The target is a STAS domain-containing protein from Betaproteobacteria.

Target sequence: MYARALFDIIHTSGDQVLQLVLPLQGGADELFASRNTLAVVEDHLLTVAHTLAHLPPVVLLRLPQVDWSGWSALHQALRWKTEPRRDVVWYGVCSLLPATLVLLDKLRVAEPEWFEIQY

Starting nanobody, numbered sequentially along its chain: EVQLVESGGGLVQPGGSLTLSCAASGSFIIDNVMAWYRQAPGKKRELVAGILSDGVKFYMDSVKGRFTISRDNAKNSVYLQMNSLRAEDTAVYYCAALETENPSLFYWGQGTLVTVSS

Backbone model:
């Protein structure tokens, strides 16, 4: 599998999170009151966190500005369904995921060769 | 828990050589990806060289042919041999470890200053 395929999974699931949350006028309170929407958002965030962890090491080393400790905390909270997890999930939606997608896009544009490696 | 301690920085003339060392504590360095980064004044931290868990080495173009990364698993240490140093190599150099078992976590050392000046 090529790193490009992993990148595409991250963007697809990441964009779904942003599309689901964007219309929520009540912000965090509305998201966490919306059980079905929250479950879908959390499933996509878990997919992103899992896929990020499987990027080839040479790609990961080019992304030191990503908040990796934030992704680790979010990944564990979602994987083990830790309660309460509202603050870490909301940080994931509003800050962690958007910032990570920007950094991934910049790297893909600037250094596309890393995304063609087979692993 | 990982602790990384860099040493070996200092003042060196252009064209000179310097060896940086990074001592790691804990049991996981054998499985870790290790790397050197540097940060010049007013600039962002940039990757310099890395060594993968299987021993494969890679270098950024700016240092290729001049720098060599190596690892001594018995001493739990990583080294950066820097030759043919230039003024643009002046930076704080950071050792980093990437934990591959947990979602891609970076562990950073405190940094060691390298100044290349005549």
């Amino acid at each position: 599998m090529y790193a490009r395929a992993l990148f595409d999974i991250i963007h697809t699931s990441g964009d779904q999170v942003l599309q689901l949350v964007l219309p929520l006028q009540g912000g965090a309170d509305e998201l966490f009151a919306s059980r079905n929407t929250l479950a879908v958002v959390e499933d996509h965030l878990l997919t992103v966190a899992h896929t990020l962890a499987h990027l080839p090491p040479v790609v990961l080393l080019r992304l030191p500005q990503v908040d990796w400790s934030g992704w680790s905390a979010l990944h564990q909270a979602l994987r083990w369904k830790t309660e309460p997890r509202r603050d870490v999930v909301w940080y994931g939606v509003c800050s962690l995921l958007p910032a990570t997608l920007v950094l991934l896009d910049k790297l893909r544009v600037a250094e596309p060769e890393w995304f063609e490696i087979q692993y | 828990e990982v602790q990384l301690v860099e040493s070996g920085g200092g003042l060196v003339q252009p064209g000179g050589s310097l060896t940086l060392s990074c001592a790691a504590s804990g049991s996981f360095i054998i499985d870790n990806v290790m790397a050197w980064y540097r940060q010049a004044p007013g600039k962002k931290r940039e990757l310099v060289a890395g060594i993968l868990s299987d021993g494969v080495k890679f270098y950024m173009d700016s240092v290729k042919g001049r720098f060599t990364i190596s690892r001594d698993n018995a001493k739990n240490s990583v080294y950066l041999q820097m030759n043919s140093l230039r003024a643009e190599d002046t930076a704080v150099y950071y050792c980093a470890a990437l934990e591959t078992e947990n979602p891609s976590l970076f562990y950073w050392g405190q940094g060691t200053l390298v100044t290349v000046s005549s």

All structures and binding effects here are computed predictions, not experimental findings.

## Candidate 1: F58D/P103F

Problem: Is the binder with F58D/P103F predicted to be weaker or stronger than the starting design?

Solution: Much stronger. In CDR2, F58 rests against target V58 and L61, whereas D58 forms a salt bridge with target R62. In CDR3, P103 meets only target S72, while the larger F103 also reaches A49, A53, W71 and H75. Charge pairing and broader packing could both help, though their shares cannot be separated. This becomes the working design.

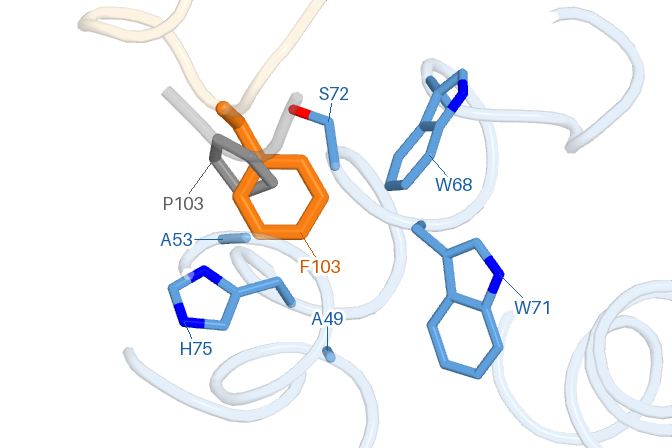
P103F is shown beside target A49, A53, W71, S72 and H75, with the old side chain gray, the new one orange and target residues blue. Throughout, dashed lines are the polar contacts of just the one model drawn; the text follows the consensus of the predictions, so the two can differ.

## Candidate 2: D58N/F106T

Problem: Does predicted binding get worse or better with D58N/F106T?

Solution: Far worse, most likely. Asparagine lacks the charge that pairs D58 with target R62, and threonine lacks the ring that F106, in CDR3, lays against target P64 and W68. Either loss could matter, but the candidate cannot be placed reliably on the target, so its contacts are unknown. The working design stays.

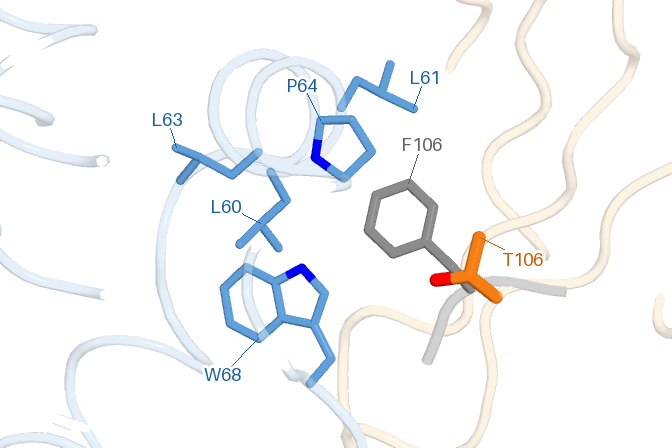
F106T is shown with target L60, L61, P64 and W68.

## Candidate 3: L52N/F106P

Problem: Is L52N/F106P worth pursuing for binding?

Solution: No, it is predicted to bind far worse. Binder L52, in CDR2, only grazes target P57, V58 and L61, so removing the F106 ring from target P64 and W68 seems the likelier cause. Proline may also distort the loop. No dependable bound structure emerges to check either idea, and neither replacement is kept.

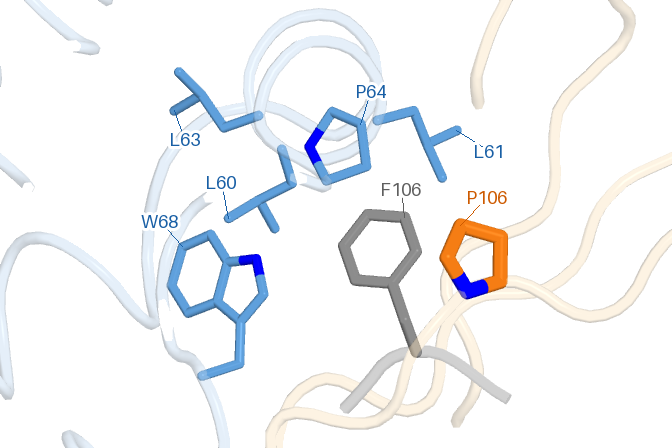
F106P appears near target L61, L63, P64 and W68.

## Candidate 4: L52D/L105R

Problem: What does L52D/L105R do to the modelled interaction?

Solution: It loosens it. Binder L52 gives up its light touch on the target, and L105, in CDR3, loses its packing against target W68. Neither charged newcomer finds a lasting partner, which suggests that charge offers little beside these nonpolar surfaces. Both leucines stay.

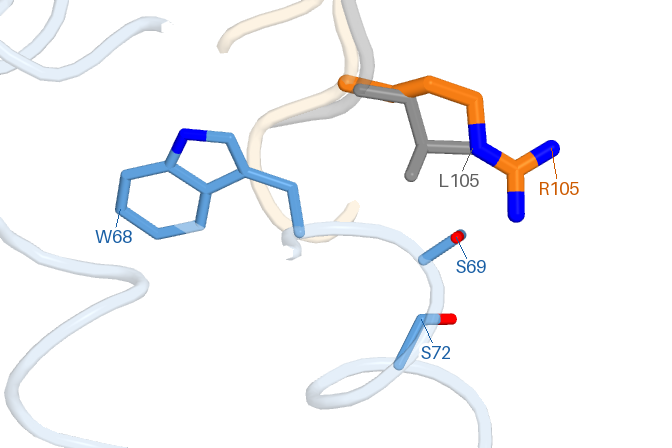
L105R is drawn with target W68, S69 and S72.

## Candidate 5: V33T/N102P

Problem: Which word fits the predicted binding of V33T/N102P: stronger or weaker?

Solution: Stronger. In CDR1, T33 sits against target L61 just as the similarly shaped valine does, and CDR3 position 102 has no stable contact before or after. The contacts do not explain the gain, although proline might steady the loop. Both replacements join the working design.

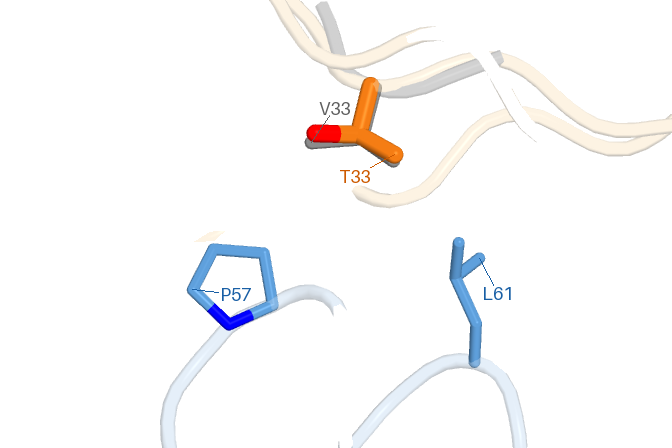
V33T is shown beside target P57 and L61.

## Candidate 6: L98I/F106W

Problem: Weaker or stronger in prediction: the binder with L98I/F106W?

Solution: Weaker. W106 keeps target P64 and W68 and adds L60 and L63. However, CDR3 residue L98 lies against target P57 and L60, while I98 merely brushes L60 and L61. Binder L105 also loses target W68. The bigger ring or the altered branching may disturb neighbouring packing, and the candidate is set aside.

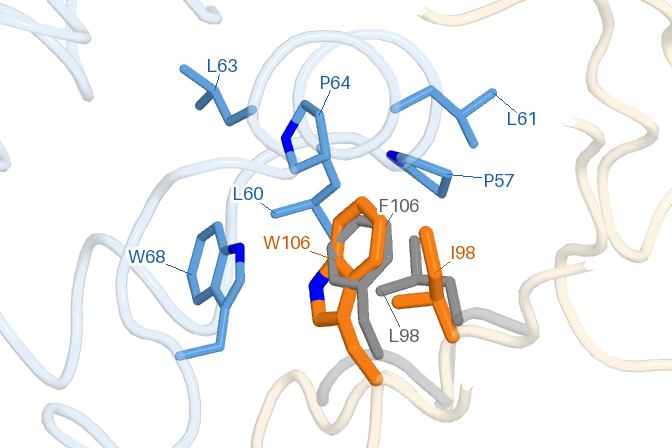
L98I and F106W appear with target P57, L60, L61, L63, P64 and W68.

## Candidate 7: L105V/F106L

Problem: Should we expect worse or better binding from L105V/F106L?

Solution: Much worse, most likely. The shorter V105 only skims target W68, S69 and S72, where leucine packs against W68. L106 retains target W68 but loses P64. Both replacements are hydrophobic, so reach and shape appear to matter as well as oiliness. Neither is carried forward.

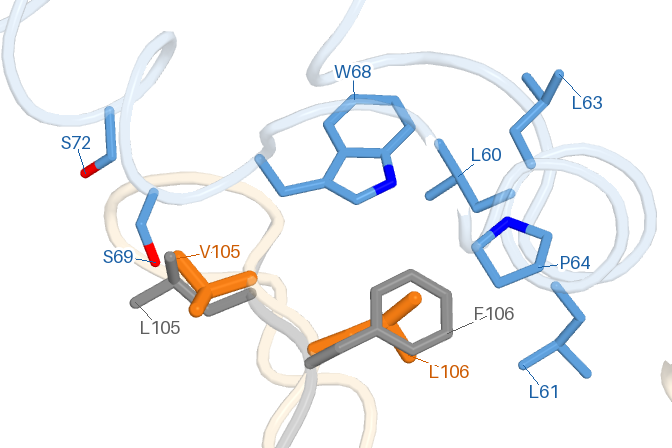
L105V and F106L are shown with target P64, W68, S69 and S72.

## Candidate 8: T33Q/F103H

Problem: Is T33Q/F103H worth taking further?

Solution: No, its predicted binding is worse. Binder position 33 shifts from target L61 to P57. H103 keeps target S72 and H75 and gains a hydrogen bond to Q76, but lets go of A49, A53 and W71, while binder L105 loses target W68. The new polar bond apparently cannot repay the lost packing. The working design is unchanged.

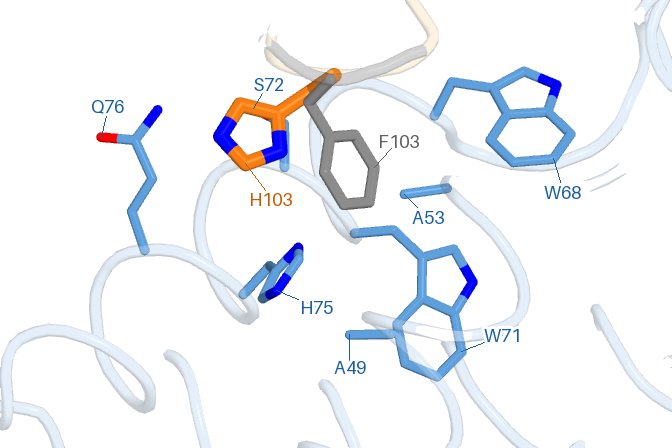
F103H is drawn among target A49, A53, W71, S72, H75 and Q76.

## Candidate 9: T33V/E101D

Problem: What is T33V/E101D expected to do to the interaction?

Solution: Loosen it. Binder position 33 meets target L61 either way, and neither acid at CDR3 position 101 holds a contact. Elsewhere, binder F103 slips from target A49, A53 and W71 toward Q76. An indirect effect on the loop is plausible, but it cannot be assigned to either replacement. T33 and E101 stay.

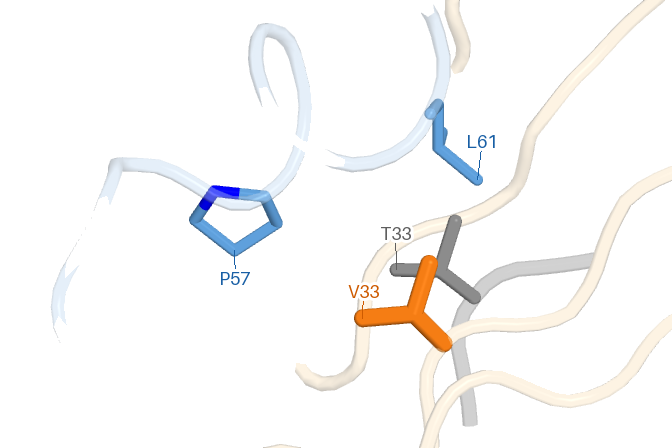
T33V appears next to target P57 and L61.

## Candidate 10: T100L/S104P

Problem: Which describes the computed binding of T100L/S104P: stronger or weaker?

Solution: Stronger. In CDR3, S104 contacts only target W68, while P104 also lies against A53 and L60. Position 100 stays at the fringe, with leucine grazing target P57 and L60. Binder L98 gains target L61, and F103 gains target W68. Proline's compact ring may fill this nonpolar patch and organize the loop, though L100 could contribute. Both enter the working design.

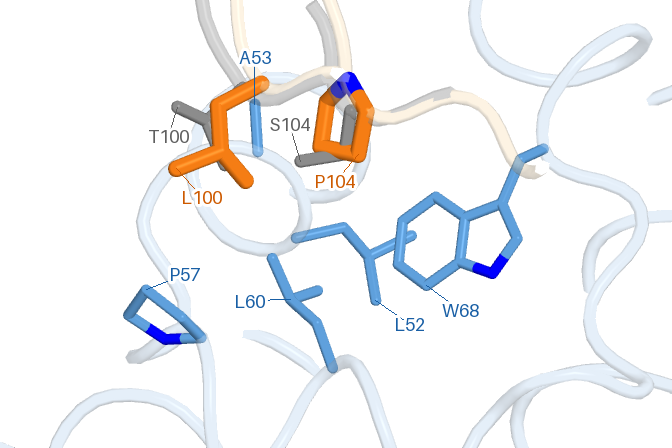
T100L and S104P are shown with target A53, P57, L60 and W68.

## Candidate 11: P104L/F106K

Problem: Is the binder with P104L/F106K modelled as weaker or stronger?

Solution: Much weaker. L104 holds target W68 but loses A53 and L60. Lysine at binder position 106 only brushes target S72, abandoning phenylalanine's contacts with L61, P64 and W68. A flexible, charged side chain probably suits that hydrophobic surface poorly, and losing proline may add to the cost. The candidate is dropped.

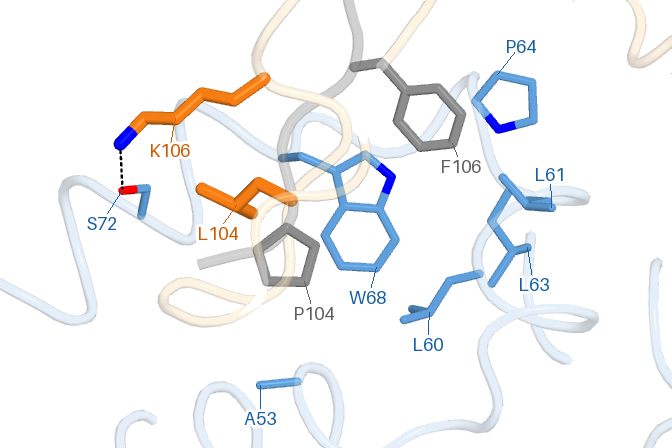
P104L and F106K appear with target A53, L60, L61, P64, W68 and S72.

## Candidate 12: D58W/P104Y

Problem: Can you tell whether predicted binding gets worse or better with D58W/P104Y?

Solution: Far worse, most likely. W58 touches target W114 in place of the salt bridge to R62, and binder L47 also loses R62. Y104 hydrogen-bonds to the backbone of target A49 and H50 and lies against A49, A53, W68 and H75, but leaves L60. The new contacts seemingly cannot replace the charge pair, proline's fit, or both. D58 and P104 remain.

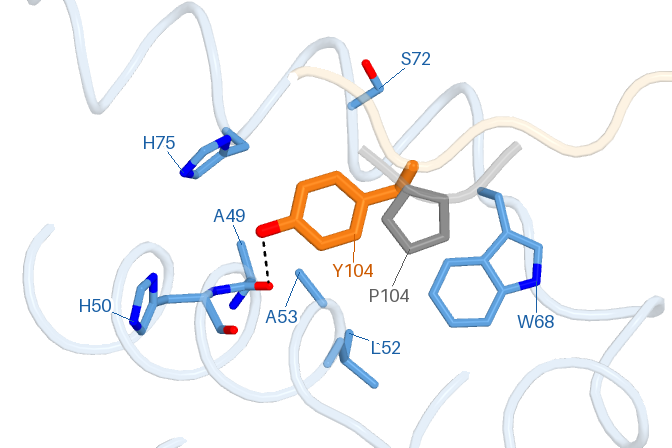
P104Y is drawn with target A49, H50, A53, W68 and H75.

## Candidate 13: T33I/L105S

Problem: Is T33I/L105S worth pursuing?

Solution: Not for binding, which is predicted to be about the same. I33 keeps target L61 and adds P57, while S105 gives up leucine's contacts with target W68 and S69. Binder framework residue K44 picks up target Q65. The gains and losses may cancel, or each may be small. The working design stands.

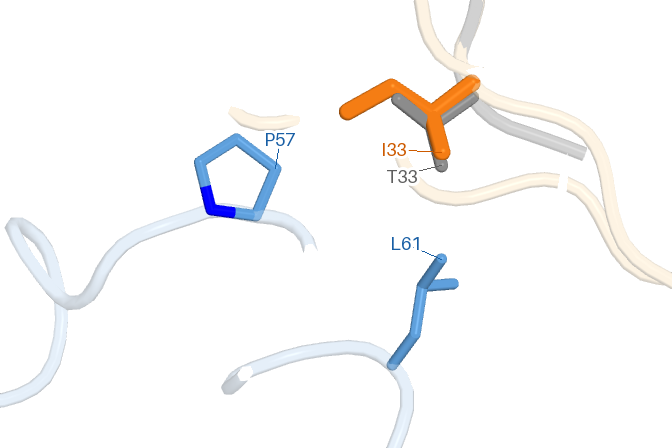
T33I is shown alongside target P57 and L61.

## Candidate 14: A35F/F103V

Problem: What does A35F/F103V do to the computed interaction?

Solution: It loosens it greatly. A35, in CDR1, sits against target L61, where a phenyl ring may not fit. Valine is probably too short to span the F103 site, from target A49 and A53 across to W68, W71, S72 and H75. With no trustworthy bound arrangement, both explanations are tentative. Neither replacement is kept.

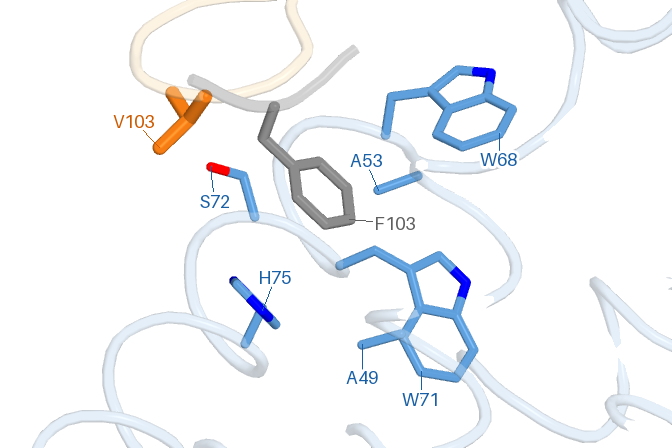
F103V is overlaid on the working design's pose, beside target A49, A53, W68, W71, S72 and H75.

## Candidate 15: T33F/P104Y

Problem: Which word would you pick for the predicted binding of T33F/P104Y: stronger or weaker?

Solution: Weaker, by a wide margin. F33 trades target L61 for P57. Y104 retains target A53, L60 and W68 and adds a hydrogen bond to the A53 backbone. Yet binder L52, L98 and F103 lose target V58, L61 and W68, respectively, suggesting that the added bulk displaces other parts of the interface. T33 and P104 stay.

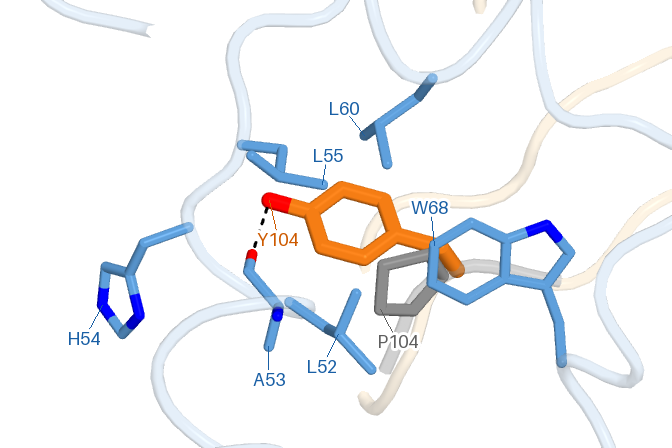
P104Y appears beside target A53, L60 and W68.

## Candidate 16: L98F/F106Y

Problem: Weaker or stronger: what is expected of the binder with L98F/F106Y?

Solution: Much weaker. F98 keeps target L61 but loses L60. Y106 retains target P64 and W68 and hydrogen-bonds to the L60 backbone, but loses L61. Binder P104 also parts from target A53. These modest enlargements may crowd a closely fitted region, and they are not adopted.

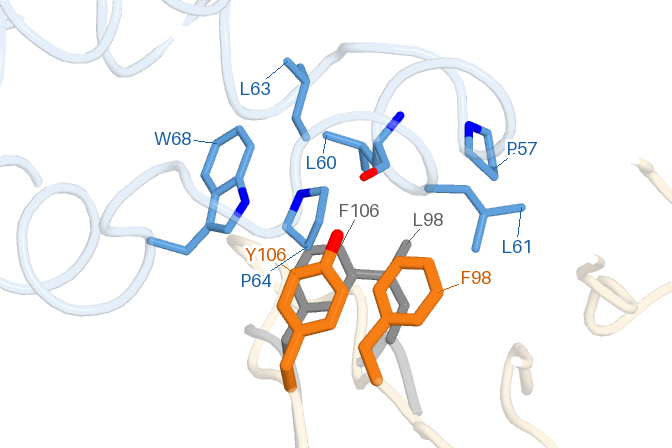
L98F and F106Y are shown with target L60, L61, P64 and W68.

## Candidate 17: G50R/L98I

Problem: Does modelled binding get worse or better with G50R/L98I?

Solution: Far worse, most likely. In CDR2, R50 presses against target L61, which glycine hardly reaches, while I98 loses target L60. The salt bridge from binder D58 to target R62 disappears, as do binder L47's contact with target L61 and binder L52's with target V58. Arginine's bulk and positive charge may disrupt this neighbourhood. The working design is retained.

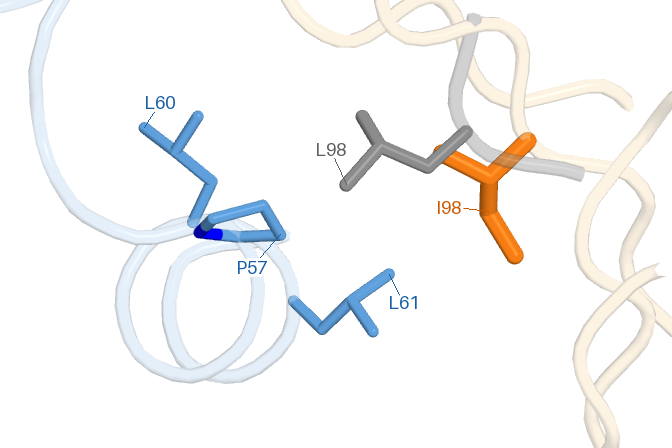
L98I is drawn with target P57, L60 and L61.

## Candidate 18: A35I/F103Y

Problem: Does A35I/F103Y merit pursuing for binding?

Solution: No, predicted binding is essentially unchanged. I35 still meets target L61. Y103 preserves all of phenylalanine's packing and adds a hydrogen bond to the backbone of target A49, while binder L52 and L98 lose target V58 and L61, respectively. The site seems to accept either ring, but the pair brings no net gain and is not kept.

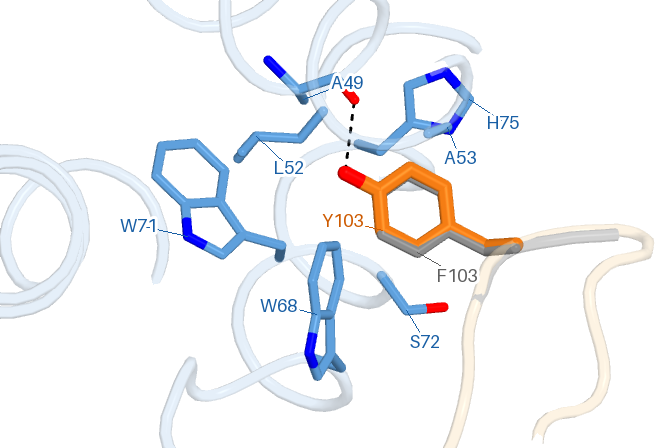
F103Y is shown among target A49, A53, W68, W71, S72 and H75.

## Candidate 19: L100W/F106S

Problem: What does L100W/F106S do to the predicted interaction?

Solution: It loosens it sharply. W100 finds no lasting contact where leucine grazes target P57 and L60. Small, polar S106 loses the packing against target L61, P64 and W68, which is probably the larger cost. The working design stays.

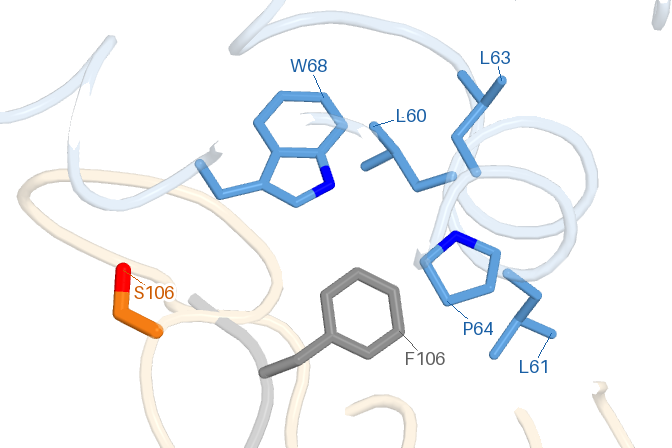
F106S appears with target L60, L61, P64 and W68.

## What the predictions favor

The best design is candidate 10, carrying V33T/F58D/T100L/N102P/P103F/S104P, and it is predicted to bind far better than the start.

Final sequence: EVQLVESGGGLVQPGGSLTLSCAASGSFIIDNTMAWYRQAPGKKRELVAGILSDGVKDYMDSVKGRFTISRDNAKNSVYLQMNSLRAEDTAVYYCAALELEPFPLFYWGQGTLVTVSS

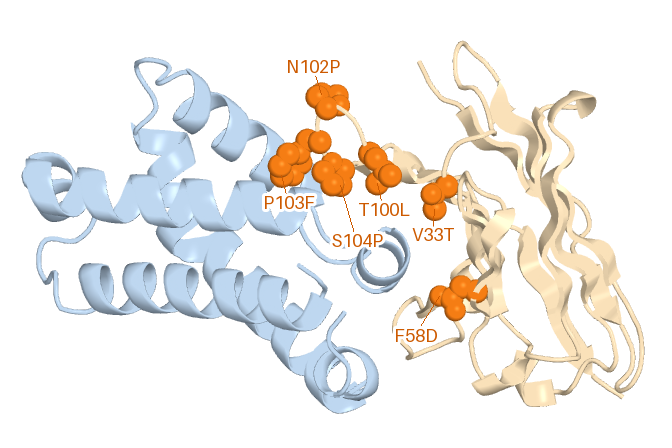
The final complex shows the target in pale blue and the binder in pale orange, with side chains that differ from the start as orange spheres.

The predictions favor a closely fitted, hydrophobic CDR3. Binder position 103 suits phenylalanine, or apparently tyrosine, spanning the helical surface formed by target A49, A53, W68, W71, S72 and H75. Compact P104 fits against target A53, L60 and W68, L98 covers target L60 and L61, and F106 covers target L61, P64 and W68. Every candidate replacing L98, P104 or F106 fares worse, although replacements always come in pairs, so individual roles remain inferences.

Outside CDR3, the predictions favor an acidic D58 opposite target R62, with small or medium side chains at binder positions 33 and 35 and glycine at 50 around target L61. The framework contributes contacts that no candidate edits: Y37 hydrogen-bonds to the target L61 backbone, Y37 and W108 meet target P64, and L47 meets target L61 and R62.

The predictions argue against bulky groups crowding target L61, charges in place of hydrophobic contacts, loss of the rings at binder positions 103 and 106, and new hydrogen bonds gained at the expense of existing packing.